How can an antibody cover a surface where aromatic and aliphatic side chains lie among charged ones? The site on this bacterial HTH arsR-type domain-containing protein posed that problem, since burying nonpolar groups is generally favorable, whereas taking a charge out of water is costly.

Target sequence: MNLLKINKVLANQTRLDILKWLKNPEKNFPPHQDIKHFDFGVCVNNIRDKSGLSQSTISLYMSTMENVKLVILTRVGKWSYYKRNEETIANYLAEISKQLI

Starting antibody Fv: VH: EVQLVESGGGLVQPGGSLRLSCAASGFTSYVYSSNWVRQAPGKGLEWVGEIALEGYTTTTHYAESVKGRFTISRDDSKNSLYLQMNSLKTEDTAVYYCAREYYEYVPATGTYVSGFPWGQGTTVTVSS VL: DIVMTQTPLSLSVTPGQPASISCKSSQSVEDDMGFSLLNWVLQKPGQSPQRLIYEASNRDSGVPDRFSGSGSGTDFTLKISRVEAEDVGVYYCMQYLSKYTFGQGTKLEIK

Predicted structure:
């Protein structure tokens, strides 16, 4: 685990906000018209809409978080769905605690 | 395994109507894209249209050659896809295939299994 | 519409020899996330089509590893490292970025 790389990714308020939103997708995102669950996570278009950022910026942010394994991408046809990687987040918190405490 | 079976093909006169069905079996996951594709005798494959997830909605798209005459719908309670064909023309003569993309979540591995099965096809002949 | 052009339109291959099929699109089939939205589909004689490759290079489940896809943007290639008798059929590329369009097909035969 590269803590410095993860710290640099988390040093952005919008990326932090995205992780917080993905913790409770039912509370933060409207359900799809015909699908009432978030089993694959949240579609990148919904994350873009909530963030108010451009498609290119959100694509970069989500790619950046995925590269350090903070989120998990699932491709469904041509659509990108993201959810939190709880294992990475738990391991990150444990390693930070180990090094600073 | 997911299997698709088309039905409803037949012989019809120009200007007539037919309704094709595509029933899925063995299906336990969500279908994210459902397509109709046709193949005229001795010709290549031609996409007819889709019903698919798009953002917050499910939308339909059609090839220009069938727009306004054909309507795709689905009934998730029956795992079925439909193609309503109106104002049929002789150039609509083809074998019609359904093809549906699905995903199934595998909790044990935290991964997804996917597939894009095609049915066996049903023959539509439009002839006077 | 995005036009898909395949070459060659016909191949005759000795069993065990490689085969290569080219597919060119009239415009990029890359989406906003950088994925090339290109499928390769095989229709064996008397059978329904089946998807072999999605997103230009990913094999579908159950597809032998002798099949490989490559390319990006507008230029794509399907390769079969060692052709077998069961590989006979018509191979189509298909873009799914904007409405779906197929190439003309490439008929592969054993000689």
């Amino acid at each position: 685990m590269n803590l410095l790389k993860i710290n640099k990714v988390l040093a952005n308020q919008t990326r932090l906000d995205i992780l917080k939103w993905l913790k409770n997708p039912e509370k933060n995102f409207p359900p799809h018209q015909d699908i009432k669950h978030f089993d694959f996570g949240v579609c990148v278009n919904n994350i873009r809409d909530k963030s108010g950022l451009s498609q290119s910026t959100i694509s970069l942010y989500m790619s950046t978080m995925e590269n350090v394994k903070l989120v998990i991408l699932t491709r469904v046809g041509k659509w990108s769905y993201y959810k939190r990687n709880e294992e990475t987040i738990a391991n990150y918190l444990a390693e930070i605690s180990k090094q600073l405490i | 395994e997911v299997q698709l079976v088309e039905s409803g093909g037949g012989l019809v006169q120009p200007g007539g109507s037919l309704r094709l069905s595509c029933a899925a079996s063995g299906f336990t996951s969500y279908v994210y894209s459902s397509n109709w594709v046709r193949q005229a005798p001795g010709k290549g494959l031609e996409w007819v249209g889709e019903i698919a997830l798009e953002g917050y909605t499910t939308t339909t798209h059609y090839a220009e050659s069938v727009k306004g005459r054909f309507t795709i719908s689905r009934d998730d309670s029956k795992n079925s896809l439909y193609l309503q064909m109106n104002s049929l023309k002789t150039e609509d003569t083809a074998v019609y295939y359904c093809a549906r993309e699905y995903y199934e979540y595998v909790p044990a591995t935290g991964t997804y299994v996917s597939g894009f099965p095609w049915g066996q096809g049903t023959t539509v002949t439009v002839s006077s | 519409d995005i036009v898909m052009t395949q070459t060659p339109l016909s191949l005759s291959v000795t069993p065990g020899q490689p085969a290569s099929i080219s597919c060119k699109s009239s415009q990029s089939v890359e989406d906003d996330m950088g994925f090339s939205l290109l499928n390769w589909v095989l229709q064996k004689p008397g059978q329904s089509p089946q998807r072999l490759i999605y997103e230009a290079s990913n094999r579908d489940s159950g597809v032998p590893d002798r099949f490989s896809g490559s390319g990006s943007g507008t230029d794509f290639t399907l390769k079969i490292s060692r052709v077998e008798a069961e590989d006979v059929g018509v191979y189509y590329c298909m873009q799914y970025l904007s409405k779906y369009t197929f190439g003309q097909g490439t008929k592969l035969e054993i000689k």

All structures and outcomes described here came from computation, and none was measured. Binder residues are marked heavy or light and numbered sequentially along each chain; all other residues belong to the target. Each candidate was compared with the parent sequence, the best design up to that point.

## Candidate 1: Heavy 32

Heavy Tyr32Trp enlarged a ring that rested on target Phe40 and Val76. There was reason to expect that it made binding neither stronger nor weaker, and it was not retained. Tryptophan kept both partners and also reached Ile35 and Tyr81, suggesting spare room but little reward for filling it.

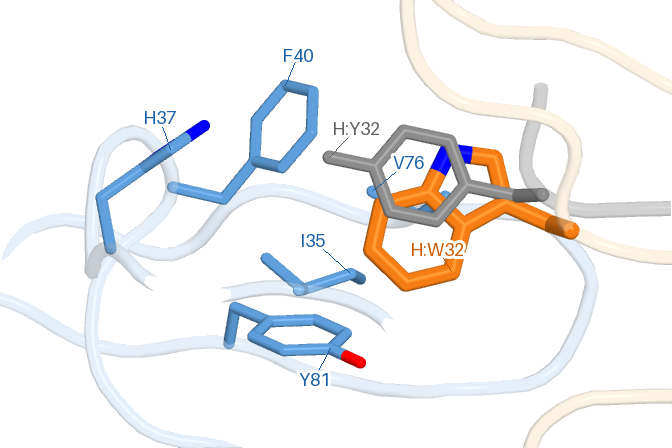
Heavy Tyr32Trp, with the old side chain gray, the new one orange, and target residues including Phe40 and Val76 blue. Dashes in these pictures mark polar contacts in a single prediction; a bond that most other predictions lack is treated as absent in the text.

## Candidate 2: Three aromatic positions

Heavy Tyr32Asp, light Phe35Leu and light Tyr96Asn removed rings that touched, respectively, Phe40 and Val76, Arg75, and Lys78. The predicted verdict was greatly reduced binding, and the parent sequence stood. No reliable complex emerged, so lost aromatic packing was only a plausible explanation.

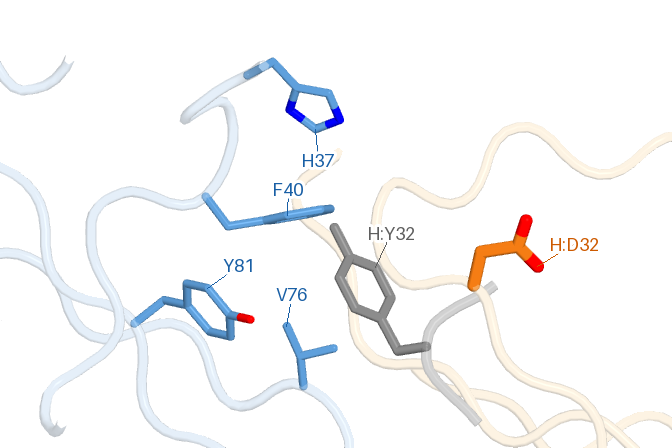
Heavy Tyr32Asp, overlaid on the parent's pose near target Phe40 and Val76.

## Candidate 3: Heavy 56, 57 and 112

Heavy Tyr56Phe altered a ring lying against Pro30 and Asn46, and heavy Thr57Gln a residue whose backbone hydrogen-bonded to His32. Heavy Tyr112Ile replaced a ring touching Phe40 and Thr74 and hydrogen-bonded to Lys83. The takeaway was that predicted binding held steady; none was kept. Phenylalanine still met Asn46, glutamine only grazed the target, and isoleucine preserved both packing partners. The bond to Lys83 appeared dispensable.

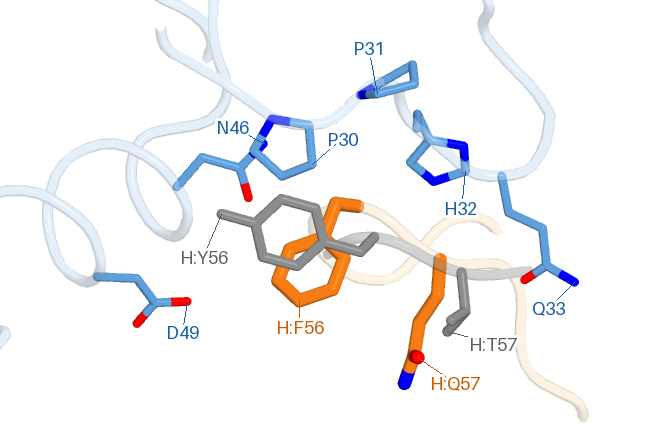
Heavy Tyr56Phe and Thr57Gln near target Pro30, His32, Gln33 and Asn46.

## Candidate 4: Heavy 105

Heavy Tyr105Asn changed a CDR-H3 residue with no persistent target contact. There was reason to expect stronger binding, and the mutation entered the parent sequence. Asparagine made no lasting contact either, but heavy Tyr32 exchanged Phe40 for Gly77 and Trp79, hydrogen-bonding to the latter, while CDR-H2 lost some packing. The loops may have resettled; direct contacts did not explain the gain.

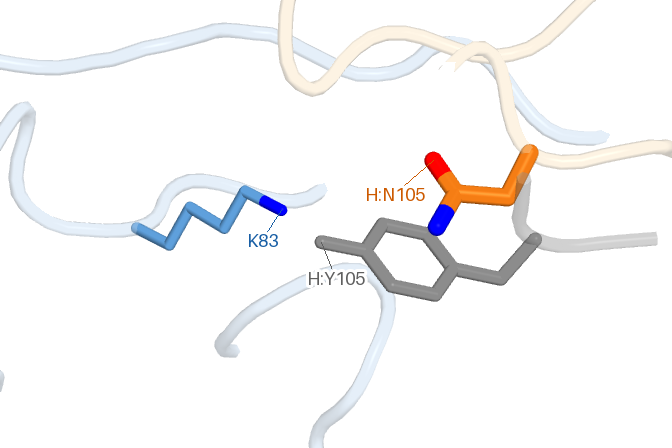
Heavy Tyr105Asn with target Lys83.

## Candidate 5: Heavy 56 and 57, light 55

Heavy Tyr56Thr removed a ring now lying among His32, Ile35, Phe38, Cys43, Asn46 and Tyr81. Heavy Thr57Gln changed a residue that brushed Asp34, and light Glu55Tyr replaced a salt-bridge partner of Arg75. The computed verdict was reduced binding, and the candidate was dropped. The new threonine packed only against His32, glutamine met Gln33, and tyrosine lay against Arg75 while bonding to the Gly77 backbone. These contacts probably could not repay the lost packing and charge pair.

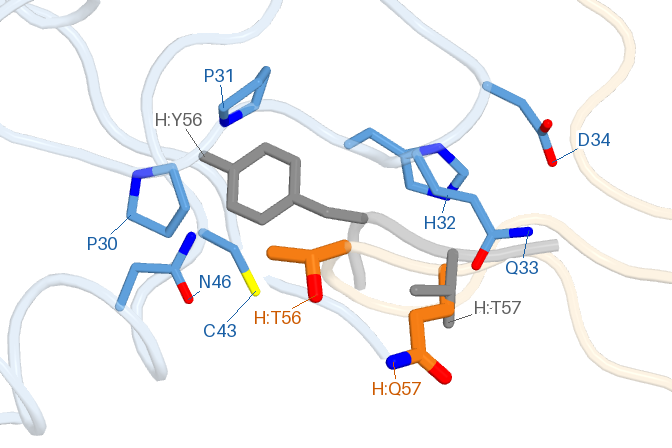
Heavy Tyr56Thr and Thr57Gln near target His32, Gln33 and Asn46.

## Candidate 6: Heavy 54 and 103, light 33

Heavy Glu54Asp shortened a side chain on Trp79. Heavy Tyr103Asn removed a ring touching Phe40, Val76 and the Gly77 backbone, and light Met33Arg replaced a contact with Val44 and Ser59. Predicted binding deteriorated, leaving the parent sequence in place. Aspartate kept Trp79, but asparagine held only Val76, and arginine turned toward Ser63, Tyr82 and a salt bridge with Glu66. Lost nonpolar contact may have outweighed the new polar bonds.

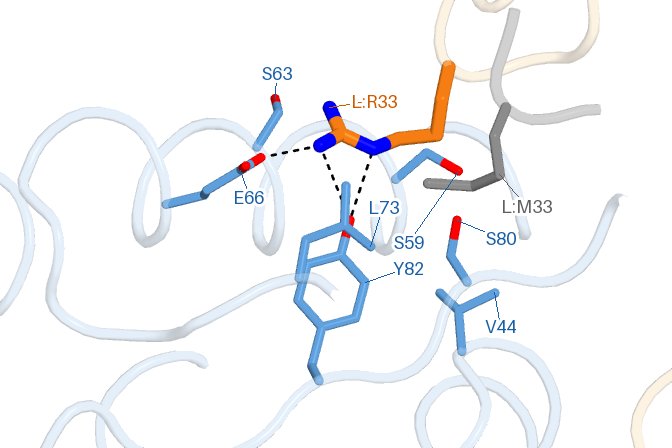
Light Met33Arg with target Val44, Ser59, Glu66 and Tyr82.

## Candidate 7: Heavy 55

Heavy Gly55Pro replaced a flexible CDR-H2 residue whose backbone hydrogen-bonded to Tyr81. There was reason to expect that it strengthened binding, and it was carried forward. Proline gave up that bond but nestled against Cys43, Asn45 and Trp79, while its neighbors gained hydrogen bonds to His32 and Asn46. Its ring likely supplied packing surface and restrained the loop in a suitable shape.

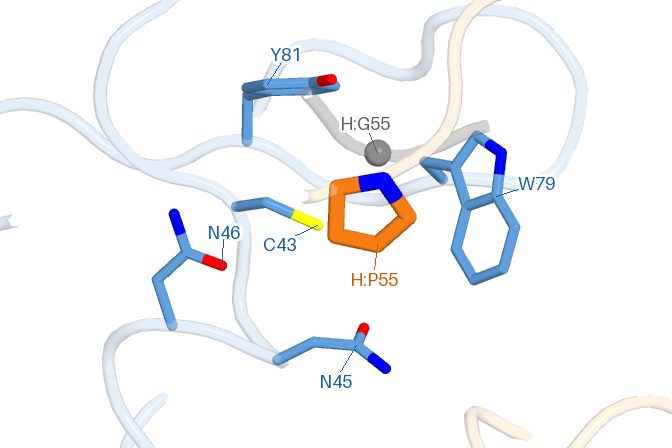
Heavy Gly55Pro beside target Cys43, Asn45 and Trp79.

## Candidate 8: Heavy 30 and 53, light 55

Heavy Tyr30Arg replaced a ring on His37, Asp39 and Phe40, and heavy Leu53Ile moved a branch point beside His32 and Ile35. Light Glu55His removed an acid paired with Arg75. The verdict was sharply reduced predicted binding, and all were discarded. The complex could not be modelled with confidence, leaving the cause unresolved.

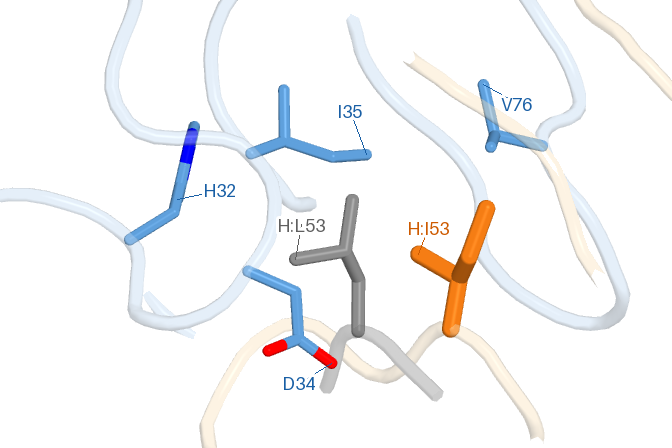
Heavy Leu53Ile with target His32 and Ile35.

## Candidate 9: Heavy 32 and 58, light 55

Heavy Tyr32Gln removed a ring on Val76, Gly77 and Trp79, heavy Thr58Tyr replaced a hydrogen-bond partner of Asp34, and light Glu55Arg reversed a charge facing Arg75. The takeaway was that modelled binding deteriorated, so the parent sequence remained. Glutamine lost Trp79, tyrosine packed against Asp34 with only the backbone bond surviving, and arginine sat close to Arg75. Repulsion in place of a salt bridge plausibly contributed.

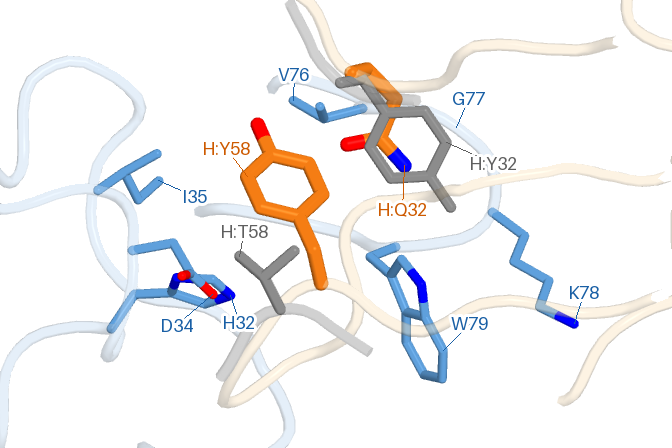
Heavy Tyr32Gln and Thr58Tyr with target Asp34, Val76 and Trp79.

## Candidate 10: Light 32

Light Asp32Met replaced an acid that leaned on Gln55 without forming a salt bridge. Stronger binding was predicted, and the mutation joined the parent sequence. Methionine kept Gln55 and reached Val44, while light Phe35 gained Leu73 and heavy Tyr103 lost Phe40. A longer, uncharged side chain apparently suited this partly nonpolar helical surface.

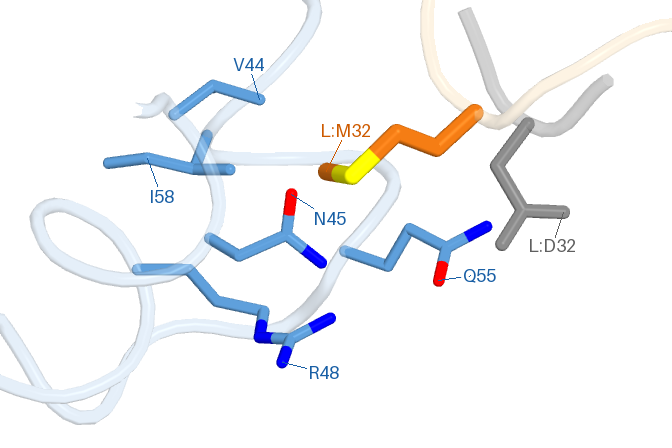
Light Asp32Met near target Val44, Gln55 and Ile58.

## Candidate 11: Light 31

Light Asp31Arg reversed the charge of the other acid paired with Arg75. The computed verdict was much weaker binding, and aspartate stayed. Arginine moved onto Lys78 and Trp79, and light Met32 and Met33 both lost Val44. This single mutation seemed to cost both a salt bridge and the seating of CDR-L1.

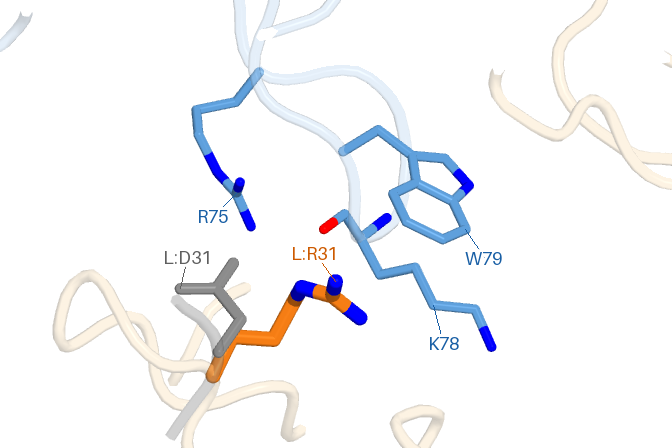
Light Asp31Arg with target Arg75, Lys78 and Trp79.

## Candidate 12: Heavy 56 and 58, light 32

Heavy Tyr56Arg replaced a ring touching Pro30 and Asn46 and hydrogen-bonded to Asp49. Heavy Thr58Ser trimmed a partner of Asp34, and light Met32Asp withdrew the methionine from Val44 and Gln55. Predicted binding deteriorated steeply, and none was adopted. Serine still bonded to Asp34, but arginine lost Asn46 and Asp49, and aspartate lost Val44. Undoing the earlier gain at light 32 probably explained part of the decline.

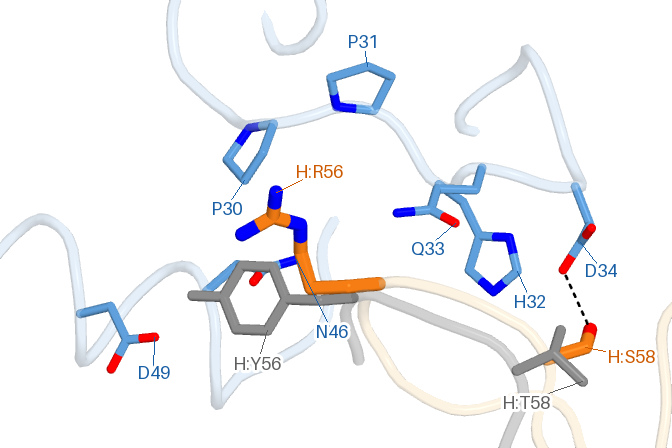
Heavy Tyr56Arg and Thr58Ser near target Pro30, Asp34 and Asp49.

## Candidate 13: Heavy 30, light 33 and 35

Heavy Tyr30His changed a ring on Phe40. Light Met33Ser shortened a side chain on Val44 and Ser59, and light Phe35Lys replaced one on Leu73 and Arg75. There was reason to expect far weaker binding, so the parent sequence was kept. Histidine bonded to Asp39 and serine to Arg75, while lysine touched only Arg75. Polar contacts again seemed poor substitutes for nonpolar packing.

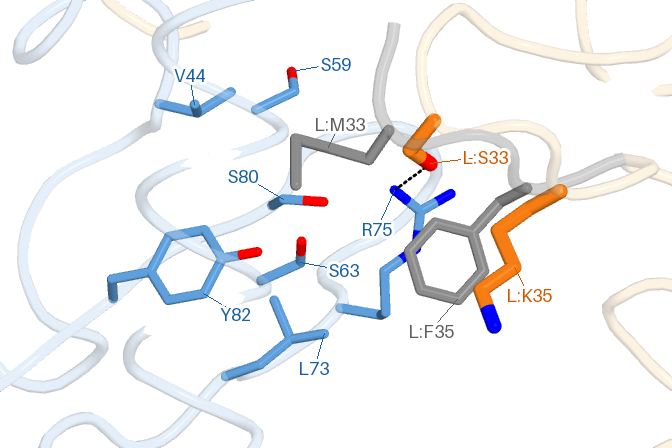
Light Met33Ser and Phe35Lys with target Val44, Leu73 and Arg75.

## Candidate 14: Heavy 56 and 103, light 31

Heavy Tyr56Leu replaced the ring contacting Pro30, Asn46 and Asp49, and heavy Tyr103Ile the one contacting Val76 and the Gly77 backbone. Light Asp31Glu lengthened an acid paired with Arg75. The predicted verdict was improved binding, and all three were carried forward. Leucine kept Pro30 and formed a backbone hydrogen bond with Gln33, isoleucine spanned Phe40 and Val76, and glutamate preserved the salt bridge. Retaining nonpolar character and charge while adjusting shape may have helped, though no mutation could be credited alone.

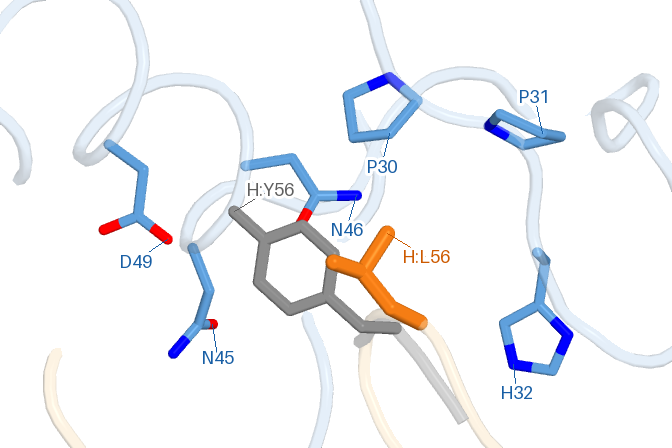
Heavy Tyr56Leu near target Pro30, Asn46 and Asp49.

## Candidate 15: Heavy 32, light 35 and 37

Heavy Tyr32Asn removed a ring on Val76 and Gly77, light Phe35Arg replaced one on Leu73 and Arg75, and light Leu37Phe enlarged a side chain on Lys78. The takeaway was that computed binding deteriorated greatly, and the candidate was set aside. Asparagine kept only Val76, and phenylalanine stayed on Lys78. The new arginine approached Arg75 and light Glu31 lost its salt bridge, suggesting electrostatic disruption.

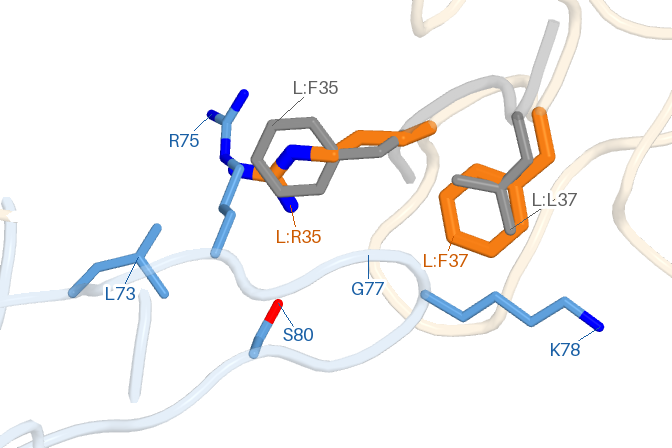
Light Phe35Arg and Leu37Phe with target Leu73, Arg75 and Lys78.

## The resulting design

Candidate 14 was the best overall, with predicted binding far better than at the start. It carried heavy Gly55Pro, Tyr56Leu, Tyr103Ile and Tyr105Asn, together with light Asp31Glu and Asp32Met.

Final sequence: VH: EVQLVESGGGLVQPGGSLRLSCAASGFTSYVYSSNWVRQAPGKGLEWVGEIALEPLTTTTHYAESVKGRFTISRDDSKNSLYLQMNSLKTEDTAVYYCAREYIENVPATGTYVSGFPWGQGTTVTVSS VL: DIVMTQTPLSLSVTPGQPASISCKSSQSVEEMMGFSLLNWVLQKPGQSPQRLIYEASNRDSGVPDRFSGSGSGTDFTLKISRVEAEDVGVYYCMQYLSKYTFGQGTKLEIK

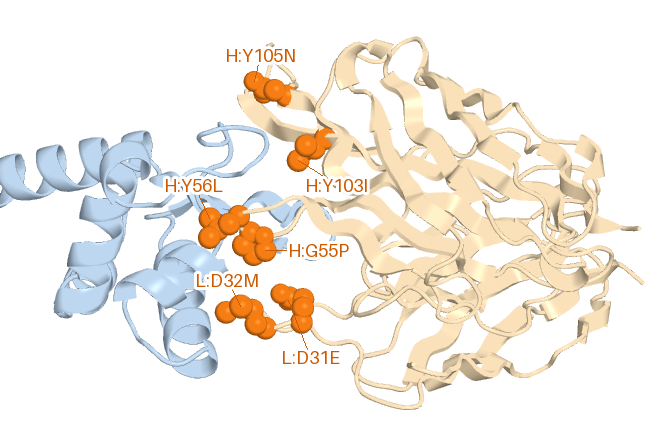
The final complex, with the target pale blue, the binder pale orange, and side chains that differ from the start as orange spheres.

The predictions favored acids at light 31 and 55 to pair with target Arg75, with nonpolar packing nearby: methionines at light 32 and 33 against Val44, and phenylalanine at light 35 against Leu73. They also favored proline at heavy 55 against Trp79, an aromatic ring at heavy 32 beside Val76, and hydrophobic, though not necessarily aromatic, side chains at heavy 56 and 103. Asparagine was preferred to tyrosine at heavy 105, apparently for indirect reasons. Hydrogen bonds from CDR-H2 to His32, Gln33 and Asp34 supported this arrangement.

The predictions disfavored positive charge near Arg75 and the exchange of packing side chains for polar ones, even when new hydrogen bonds appeared. Because many mutations came in groups, the firmest preferences were those isolated at heavy 55 and 105 and at light 31 and 32.